# A minibinder for the β-sheet face of an Alicyclobacillus acyl-CoA thioester hydrolase

The binder covers a run of β-strands and neighbouring loops on the acyl-CoA thioester hydrolase from Alicyclobacillus, a surface that mixes hydrophobic, polar and charged side chains. It is a 70-residue minibinder with two helices. All structures and binding effects here come from computation rather than experiment.

Target sequence: MKHETRIRVRFSDTDLNGHVNNAVYATYMEESRIAFVREVFPNDRLSLVLASLHIDYRAQTHYPEHQWVVATTWLTRIGRSSFEFYCEIRSEEGILLCEGTAVVVNFDFVTQTSQPLSDEVKARLSQYLVQKEDCDSTRV

Starting binder: SARERAIRAKKAFLKVVEQLIEETKEELERLRREGDPKNAKRIRMLENRLRDLQENARKLRKEIKELESQ

Backbone model:
């Protein structure tokens, strides 16, 4: 299963030419992960810390002609205390703007330890475990 | 103190990042040894993950050193 988040592009997200700044896509991907956790785990306490983020930029979008993007997020790995998101961000027309991976760790800053994912959490995460199969996503 | 707590938290997280680096290296070696062309995209993904984890570890080590020297 894949999770979708619709994200509004703000004027402040753009450069002088009206293109969305590449750095802002990391923020959109973070919004997608937050939305995922909130919807999939509404009653669970997960304190996730980002351990790795990689983004490939594929195309630009222009404001104000394109005021929305759609982030599609799924999982590529579930570990003992960590899991990996894959995210694609597309324009409303379906143009792939960027894609990437994020590894997050369930981490408790009070005890200063990683915390294992419960069997219930792993079971819910497994519903979103999808291997990326689109060969057209090959990029420079 | 707050500085000492920050150092301990960063060191604990660095250990997690270092373990993820080793696990990523092991999986990458395994896939490369298998030589199955079906794994090419997964290998690229793991290479990207390894690079990002190593950069995060470098940043954490630098931050720890800076805090310890204050």
């Amino acid at each position: 299963m894949k999770h979708e988040t619709r994200i509004r592009v703000r004027f402040s997200d753009t450069d002088l030419n009206g293109h969305v700044n590449n750095a802002v896509y990391a923020t959109y991907m973070e919004e997608s992960r937050i939305a995922f956790v909130r919807e999939v785990f509404p009653n669970d306490r997960l304190s996730l810390v980002l351990a790795s983020l990689h983004i490939d930029y594929r195309a630009q979008t222009h404001y104000p002609e394109h005021q929305w993007v759609v982030a599609t997020t799924w999982l590529t790995r579930i570990g003992r205390s960590s899991f990996e998101f894959y995210c694609e961000i597309r324009s409303e027309e379906g143009i792939l703007l960027c894609e990437g991976t994020a590894v997050v760790v369930n981490f408790d800053f009070v005890t200063q330890t990683s915390q294992p994912l419960s069997d219930e959490v792993k079971a819910r995460l497994s519903q979103y475990l999808v291997q990326k199969e689109d060969c057209d996503s090959t990029r420079v | 103190s707050a500085r000492e707590r920050a150092i301990r938290a960063k060191k604990a997280f660095l250990k997690v990042v270092e373990q993820l680096i080793e696990e990523t290296k092991e999986e990458l070696e395994r896939l490369r040894r298998e030589g199955d062309p079906k794994n090419a995209k997964r290998i690229r993904m793991l290479e990207n993950r390894l690079r990002d984890l190593q950069e995060n570890a470098r940043k954490l080590r630098k931050e720890i050193k800076e805090l310890e020297s204050q």

Each mutant is built from the best design so far, the incumbent, and compared with it. Edits always refer to the binder. The starting design cannot be placed on the target with confidence.

## Helix 1 and the target loops

Ala9Thr, in helix 1, is predicted to be strongly beneficial. The binder now adopts a definite pose, with Thr9 resting against target Phe109 and hydrogen bonding to target Gln112. Threonine offers both a methyl and a hydroxyl, which probably suits this pairing of ring and amide. The mutant becomes the incumbent.

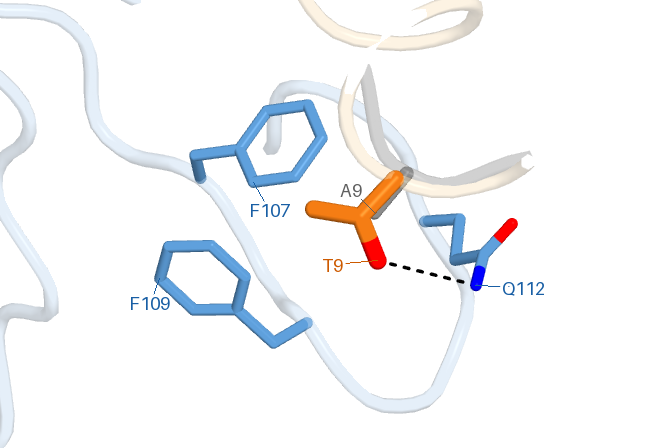
Ala9Thr beside target Phe107, Phe109 and Gln112, with the old side chain gray, the new one orange and target residues blue. Throughout, dashed lines are the polar contacts of just the one model drawn; the text goes by what most predictions agree on, which may be fewer bonds.

Glu23Asp, farther along helix 1, is inferior by the score and is dropped. Glu23 forms a salt bridge with target Arg77 and contacts target Arg139 and Val140. Asp23 still hydrogen bonds to that loop but loses the bridge, presumably because it is one methylene shorter. Binder Phe13 also parts from target Val105.

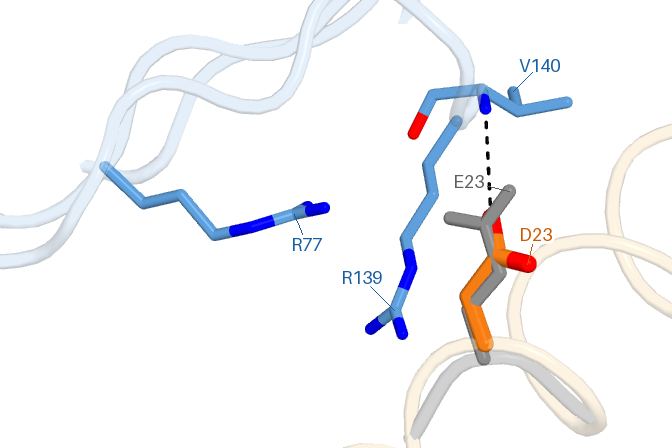
Glu23Asp with target Arg77, Arg139 and Val140.

Arg5Gln/Glu23Asp is predicted to be deleterious, so the incumbent stands. Position 5 only grazes target Gln112 with either side chain. Asp23 again lacks the bridge to target Arg77, and binder Thr9 loses its hydrogen bond. The result resembles Glu23Asp alone and says little about Gln5.

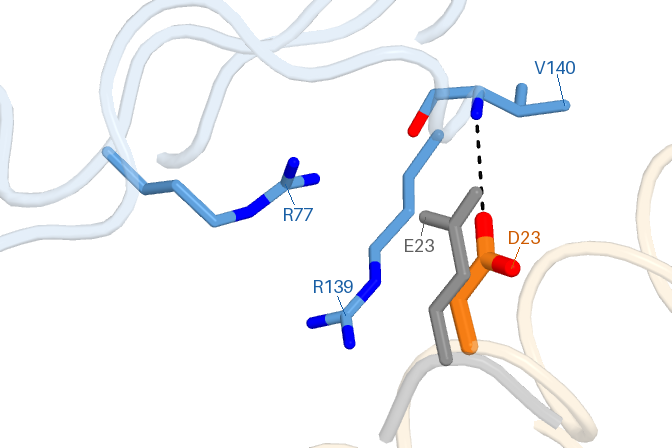
Glu23Asp in the double mutant, near target Arg77, Arg139 and Val140.

## Position 9 and the helix 2 face on the strands

Thr9Pro/Asp52Phe is far inferior by the score and is discarded. No reliable pose remains. Proline removes the hydroxyl that bonds to target Gln112 and tends to break helices, while phenylalanine adds a bulky ring where Asp52, in helix 2, meets target His54. Either could be responsible.

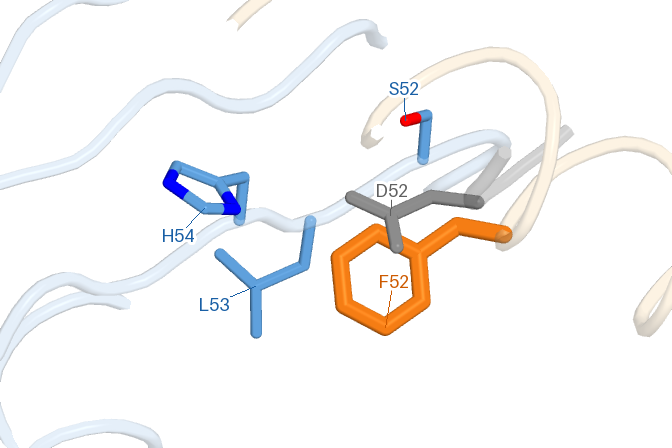
Asp52Phe with target Ser52, Leu53 and His54.

For Arg49Lys/Asn56Val, the predicted effect is strongly deleterious. In the incumbent, which stays, Arg49 pairs with target Glu84 and touches target Val103, and Asn56 hydrogen bonds to the backbone of target Ala51. The mutant cannot be placed confidently. Valine's side chain cannot make that hydrogen bond and lysine has less reach than arginine, but their effects are not separated.

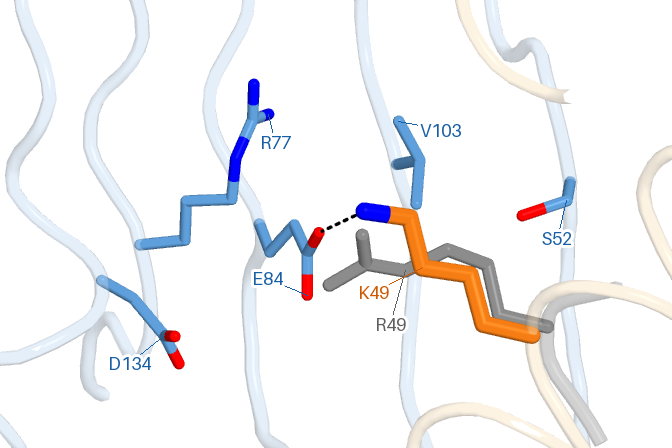
Arg49Lys with target Arg77, Glu84 and Val103.

Thr9Gly is inferior by the score, and threonine stays. Gly9 reaches target Gln112 through a backbone hydrogen bond but has no side chain to lay against target Phe109. That missing contact, perhaps with glycine's poor helix propensity, is the likely cost.

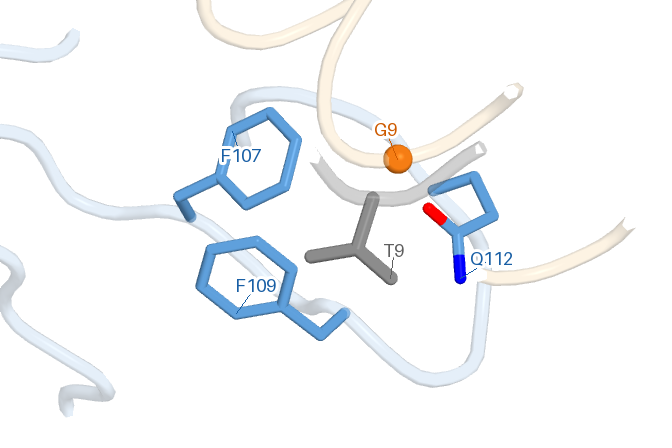
Thr9Gly beside target Phe107, Phe109 and Gln112.

Met45Gln/Arg49Ile is far superior by the score, and both helix 2 edits are carried forward. Arg49 bridges to target Glu84 but also lies close to the positive target Arg77. Ile49 gives up the bridge, avoids the repulsion and fits against target Glu84, Thr101 and Val103. Gln45 keeps methionine's contact with target Tyr86 and exchanges target Thr76 for Thr101.

A compact hydrophobic side chain plausibly suits these strands, although neither edit is tested alone. In helix 1, binder Thr24 gains a hydrogen bond to target Arg77, while binder Glu23 loses its salt bridge to that residue.

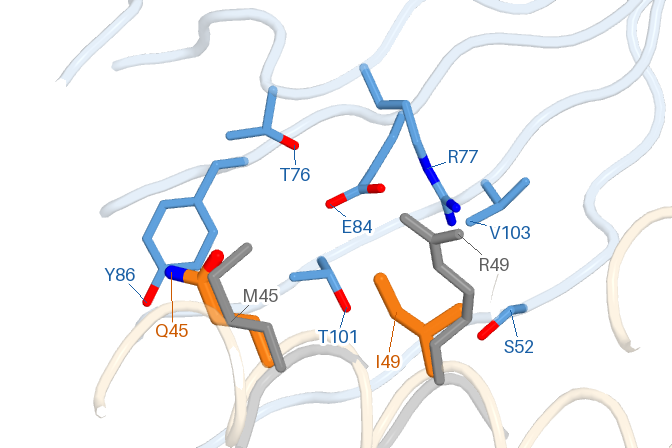
Met45Gln/Arg49Ile over target Arg77, Glu84, Tyr86, Thr101 and Val103.

Arg42Ile/Ile49Leu is predicted to be strongly deleterious and is rejected. Arg42, in helix 2, pairs with target Glu84 despite the nearby target Arg77, whereas Ile42 finds no lasting partner. Leu49 retains only target Val103. The binder shifts, and Thr9 loses both loop contacts. The lost charge pair, the altered branching at 49, or both may unseat it.

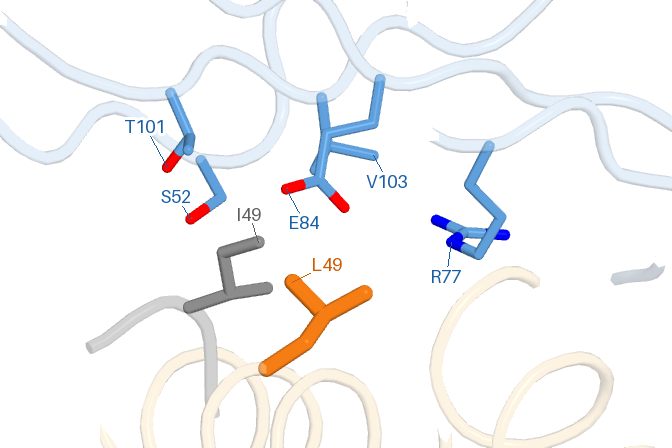
Ile49Leu with target Glu84, Thr101 and Val103.

## The hydrophobic patch and its polar rim

By the score, Leu20Asp/Leu46Thr is far inferior to the incumbent. Leu20, in helix 1, lies on target Val103, while Leu46, in helix 2, only skims target Arg77 and Glu84. The mutant has no dependable pose. A carboxylate beside valine is probably costly, and removing two leucines could also loosen the binder's own fold.

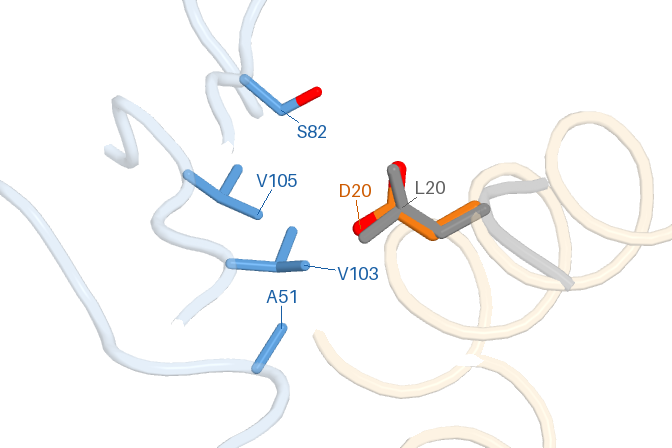
Leu20Asp, laid onto the earlier design's pose, with target Ser82, Val103 and Val105.

Glu27Gln/Asn48Thr is predicted to be deleterious and is not kept. Position 27, in helix 1, goes from no stable contact to brushing target Arg77. In helix 2, Thr48 still touches target His54 but lacks the hydrogen bond of Asn48. Binder Thr24 and Gln45 lose contacts too, so the cost may be spread over several sites.

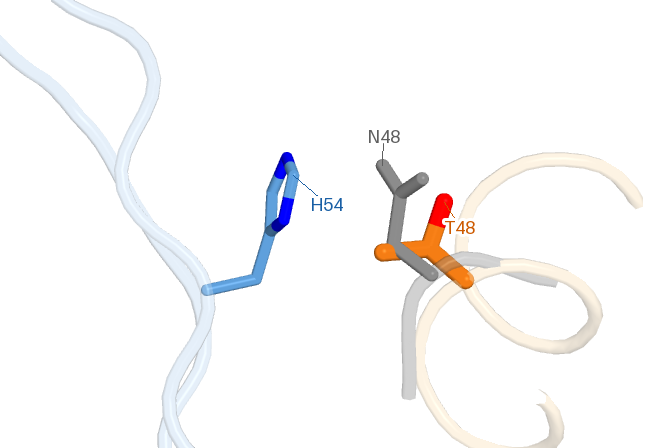
Asn48Thr beside target His54.

Arg8Lys, in helix 1, is predicted to be neutral. Lysine sits more fully against target Gln112 than arginine does and keeps the positive charge. The added contact apparently matters little, and Arg8 stays.

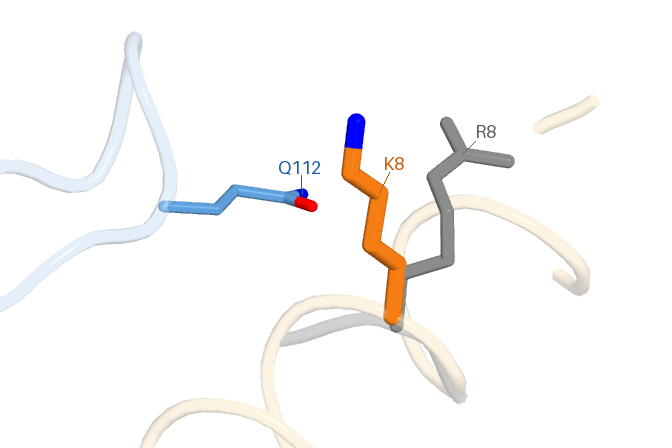
Arg8Lys beside target Gln112.

Glu34Asn/Asn48Leu is inferior by the score and is set aside. Position 34, in helix 1, has no persistent target contact either way. Leu48 touches target His54 but cannot hydrogen bond through its side chain, and binder Ala12 loses target Phe107. Together with the Thr48 mutant, this suggests that the asparagine amide is useful, though each carries a second edit.

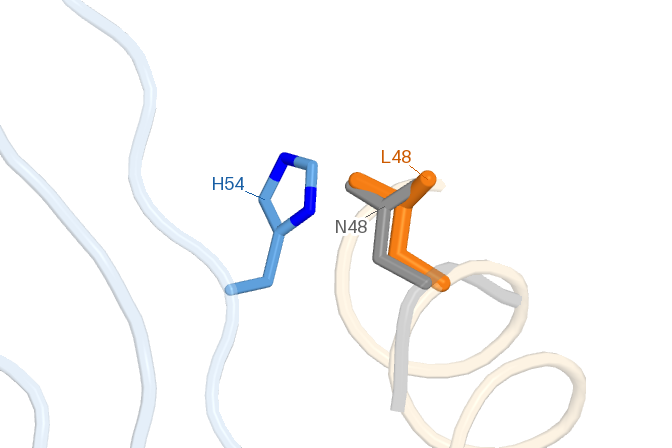
Asn48Leu beside target His54.

The prediction for Ala12Ile/Arg42Ser is strongly deleterious, leaving the incumbent in place. Ala12, in helix 1, nestles against target Phe107 and Gln112, while the larger Ile12 meets target Phe109 instead. Ser42 loses the bridge to target Glu84. The pose moves much as in Arg42Ile/Ile49Leu, with binder Lys15 taking over target Gln112 from binder Thr9. This hints that Arg42 holds the binder in register, although crowding at 12 may contribute.

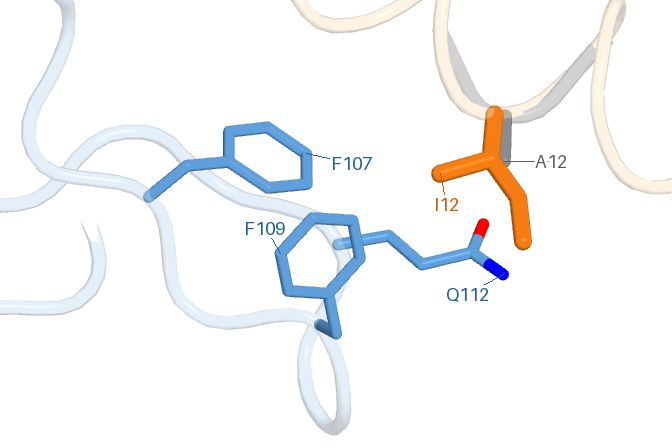
Ala12Ile, with the old binder laid onto the new pose, near target Phe107, Phe109 and Gln112.

Leu20Asn/Glu23Asp is far inferior by the score and is dropped. Asn20 trades leucine's contact with target Val103 for a hydrogen bond to target Ser82, while position 23 hardly reaches target Arg77 in either form. Since both asparagine and aspartate at 20 appear in much poorer mutants, lost hydrophobicity is a likelier explanation than charge alone.

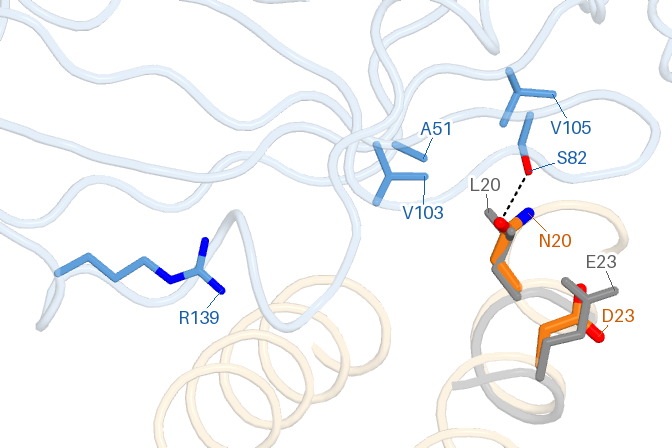
Leu20Asn/Glu23Asp with target Ser82, Val103, Val105 and Arg139.

## Around the target's Gln112

Arg5Phe/Leu31Lys is predicted to be beneficial and becomes the incumbent. Where Arg5 only grazes target Gln112, Phe5 leans on it and adds a hydrogen bond through the binder backbone. Position 31, also in helix 1, makes no lasting target contact before or after. The visible gain is at 5, but a contribution from Lys31 cannot be excluded.

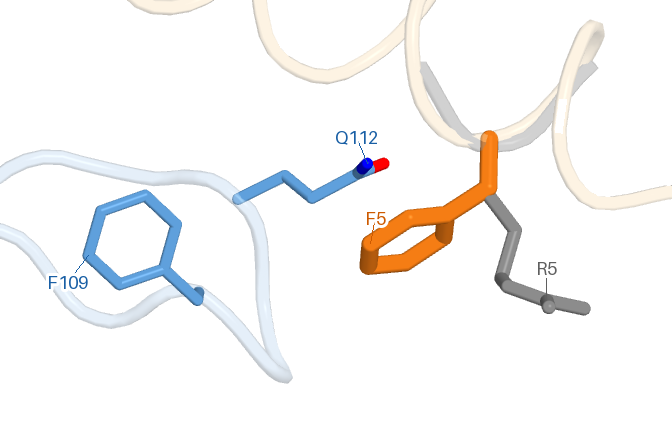
Arg5Phe with target Phe109 and Gln112.

Ala12Ser/Val16Ala is inferior by the score, and neither helix 1 edit is kept. Ser12 leaves target Phe107 and Gln112 for target Thr113 and a hydrogen bond to the backbone of target Ser114. Ala16 scarcely reaches target Val105, which Val16 covers, and binder Thr9 loses target Phe109. The new polar contact seemingly does not repay the lost hydrophobic packing.

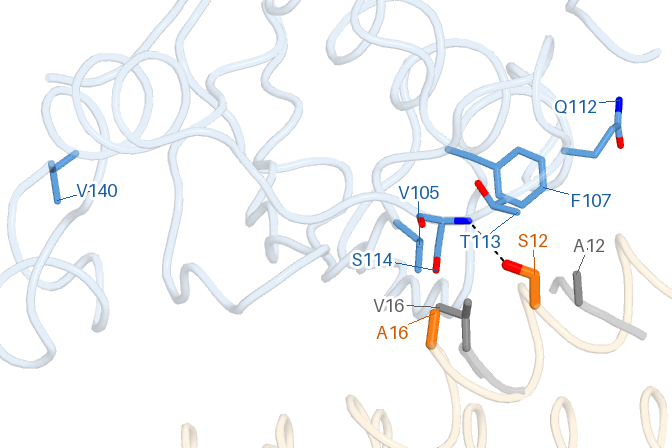
Ala12Ser/Val16Ala among target Val105, Phe107, Gln112, Thr113 and Ser114.

## The strand around target Ser52 and the C-terminal loop

Glu23Asp/Asp52Gly is superior by the score, and both edits are carried forward. Binder Asp52 hydrogen bonds to target Ser52 and the backbone of target Leu53, whereas Gly52 makes only glancing contact. Its neighbours gain, however: the backbones of binder Ile49 and Leu53 bond to target Ser52, and binder Asn56 to the backbone of target Leu50. Removing the side chain may let helix 2 settle closer to the strand.

Asp23 makes a backbone hydrogen bond to target Arg139, while binder Phe5 and Leu20 lose their contacts with target Gln112 and Val103, respectively. Shortening Glu23 may cost less now that it has no salt bridge to lose, but the gain cannot be assigned to either edit.

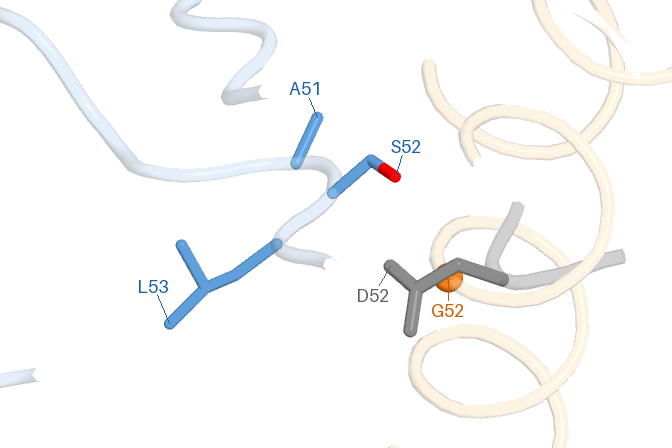
Asp52Gly against target Ala51, Ser52 and Leu53.

Lys38His/Lys41Tyr, in helix 2, is predicted to be neutral, and the incumbent stays. Lys38 only brushes target Glu133, and Lys41, His38 and Tyr41 all lack stable target contacts. Binder Arg42 gains a salt bridge to target Glu133 while binder Gln45 loses target Tyr86, changes that may be minor or may cancel.

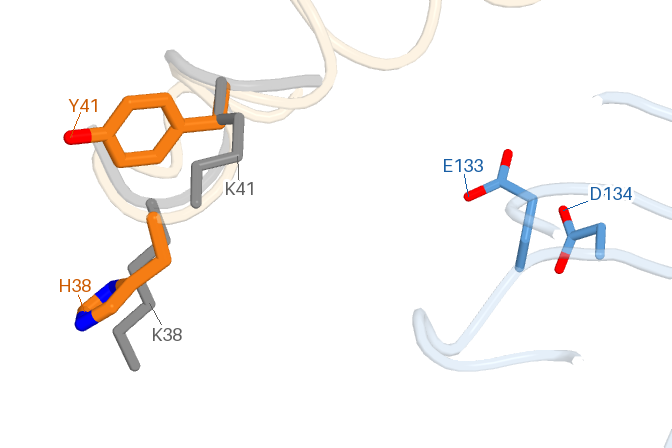
Lys38His/Lys41Tyr with target Glu133 and Asp134.

## The whole interface

The best design is Arg5Phe/Ala9Thr/Glu23Asp/Leu31Lys/Met45Gln/Arg49Ile/Asp52Gly. It is far superior to the start by the score, and its interface is predicted with confidence.

Its sequence: SAREFAIRTKKAFLKVVEQLIEDTKEELERKRREGDPKNAKRIRQLENILRGLQENARKLRKEIKELESQ

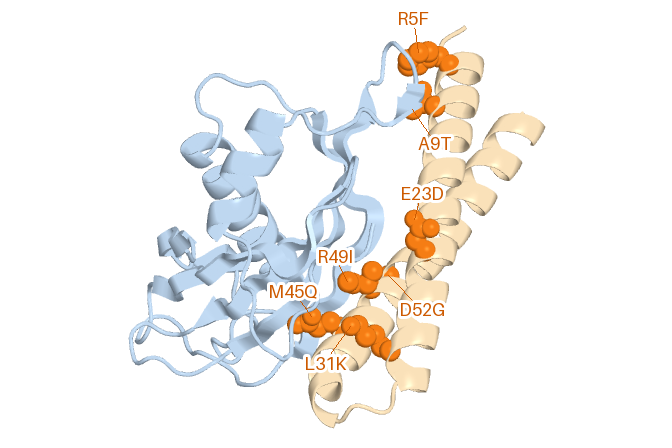
The final complex, with the target pale blue, the binder pale orange and side chains that differ from the start as orange spheres.

On helix 1, the predictions favor threonine at 9, meeting target Phe109 and Gln112. This is the only gain traced to a single edit. Beside it, small Ala12, aromatic Phe13 and aliphatic Val16 cover target Val49, Ala51, Val105 and Phe107. Leucine is favored at 20, perhaps partly for the binder's own fold. Binder Asp23 and Glu26 engage target Arg139 through a backbone hydrogen bond and a salt bridge, respectively, though the preferred acid at 23 appears to depend on context.

On helix 2, they favor a positive Arg42 opposite target Glu84, a hydrophobic Ile49 over target Thr101 and Val103, and a minimal residue at 52, with binder Leu53 against target Ala51 and Ser52. Amides complete this face: Gln45 on target Tyr86, Asn48 on target His54, and Asn56 on the backbone of target Leu50 and Ala51.

The predictions disfavor glycine or proline at 9, a bulkier or polar residue at 12, a smaller one at 16, polar residues at 20, loss of the charge at 42, replacement of the amides at 48 and 56, and a large ring at 52. Most of these preferences rest on paired edits, so they are less certain for any one position.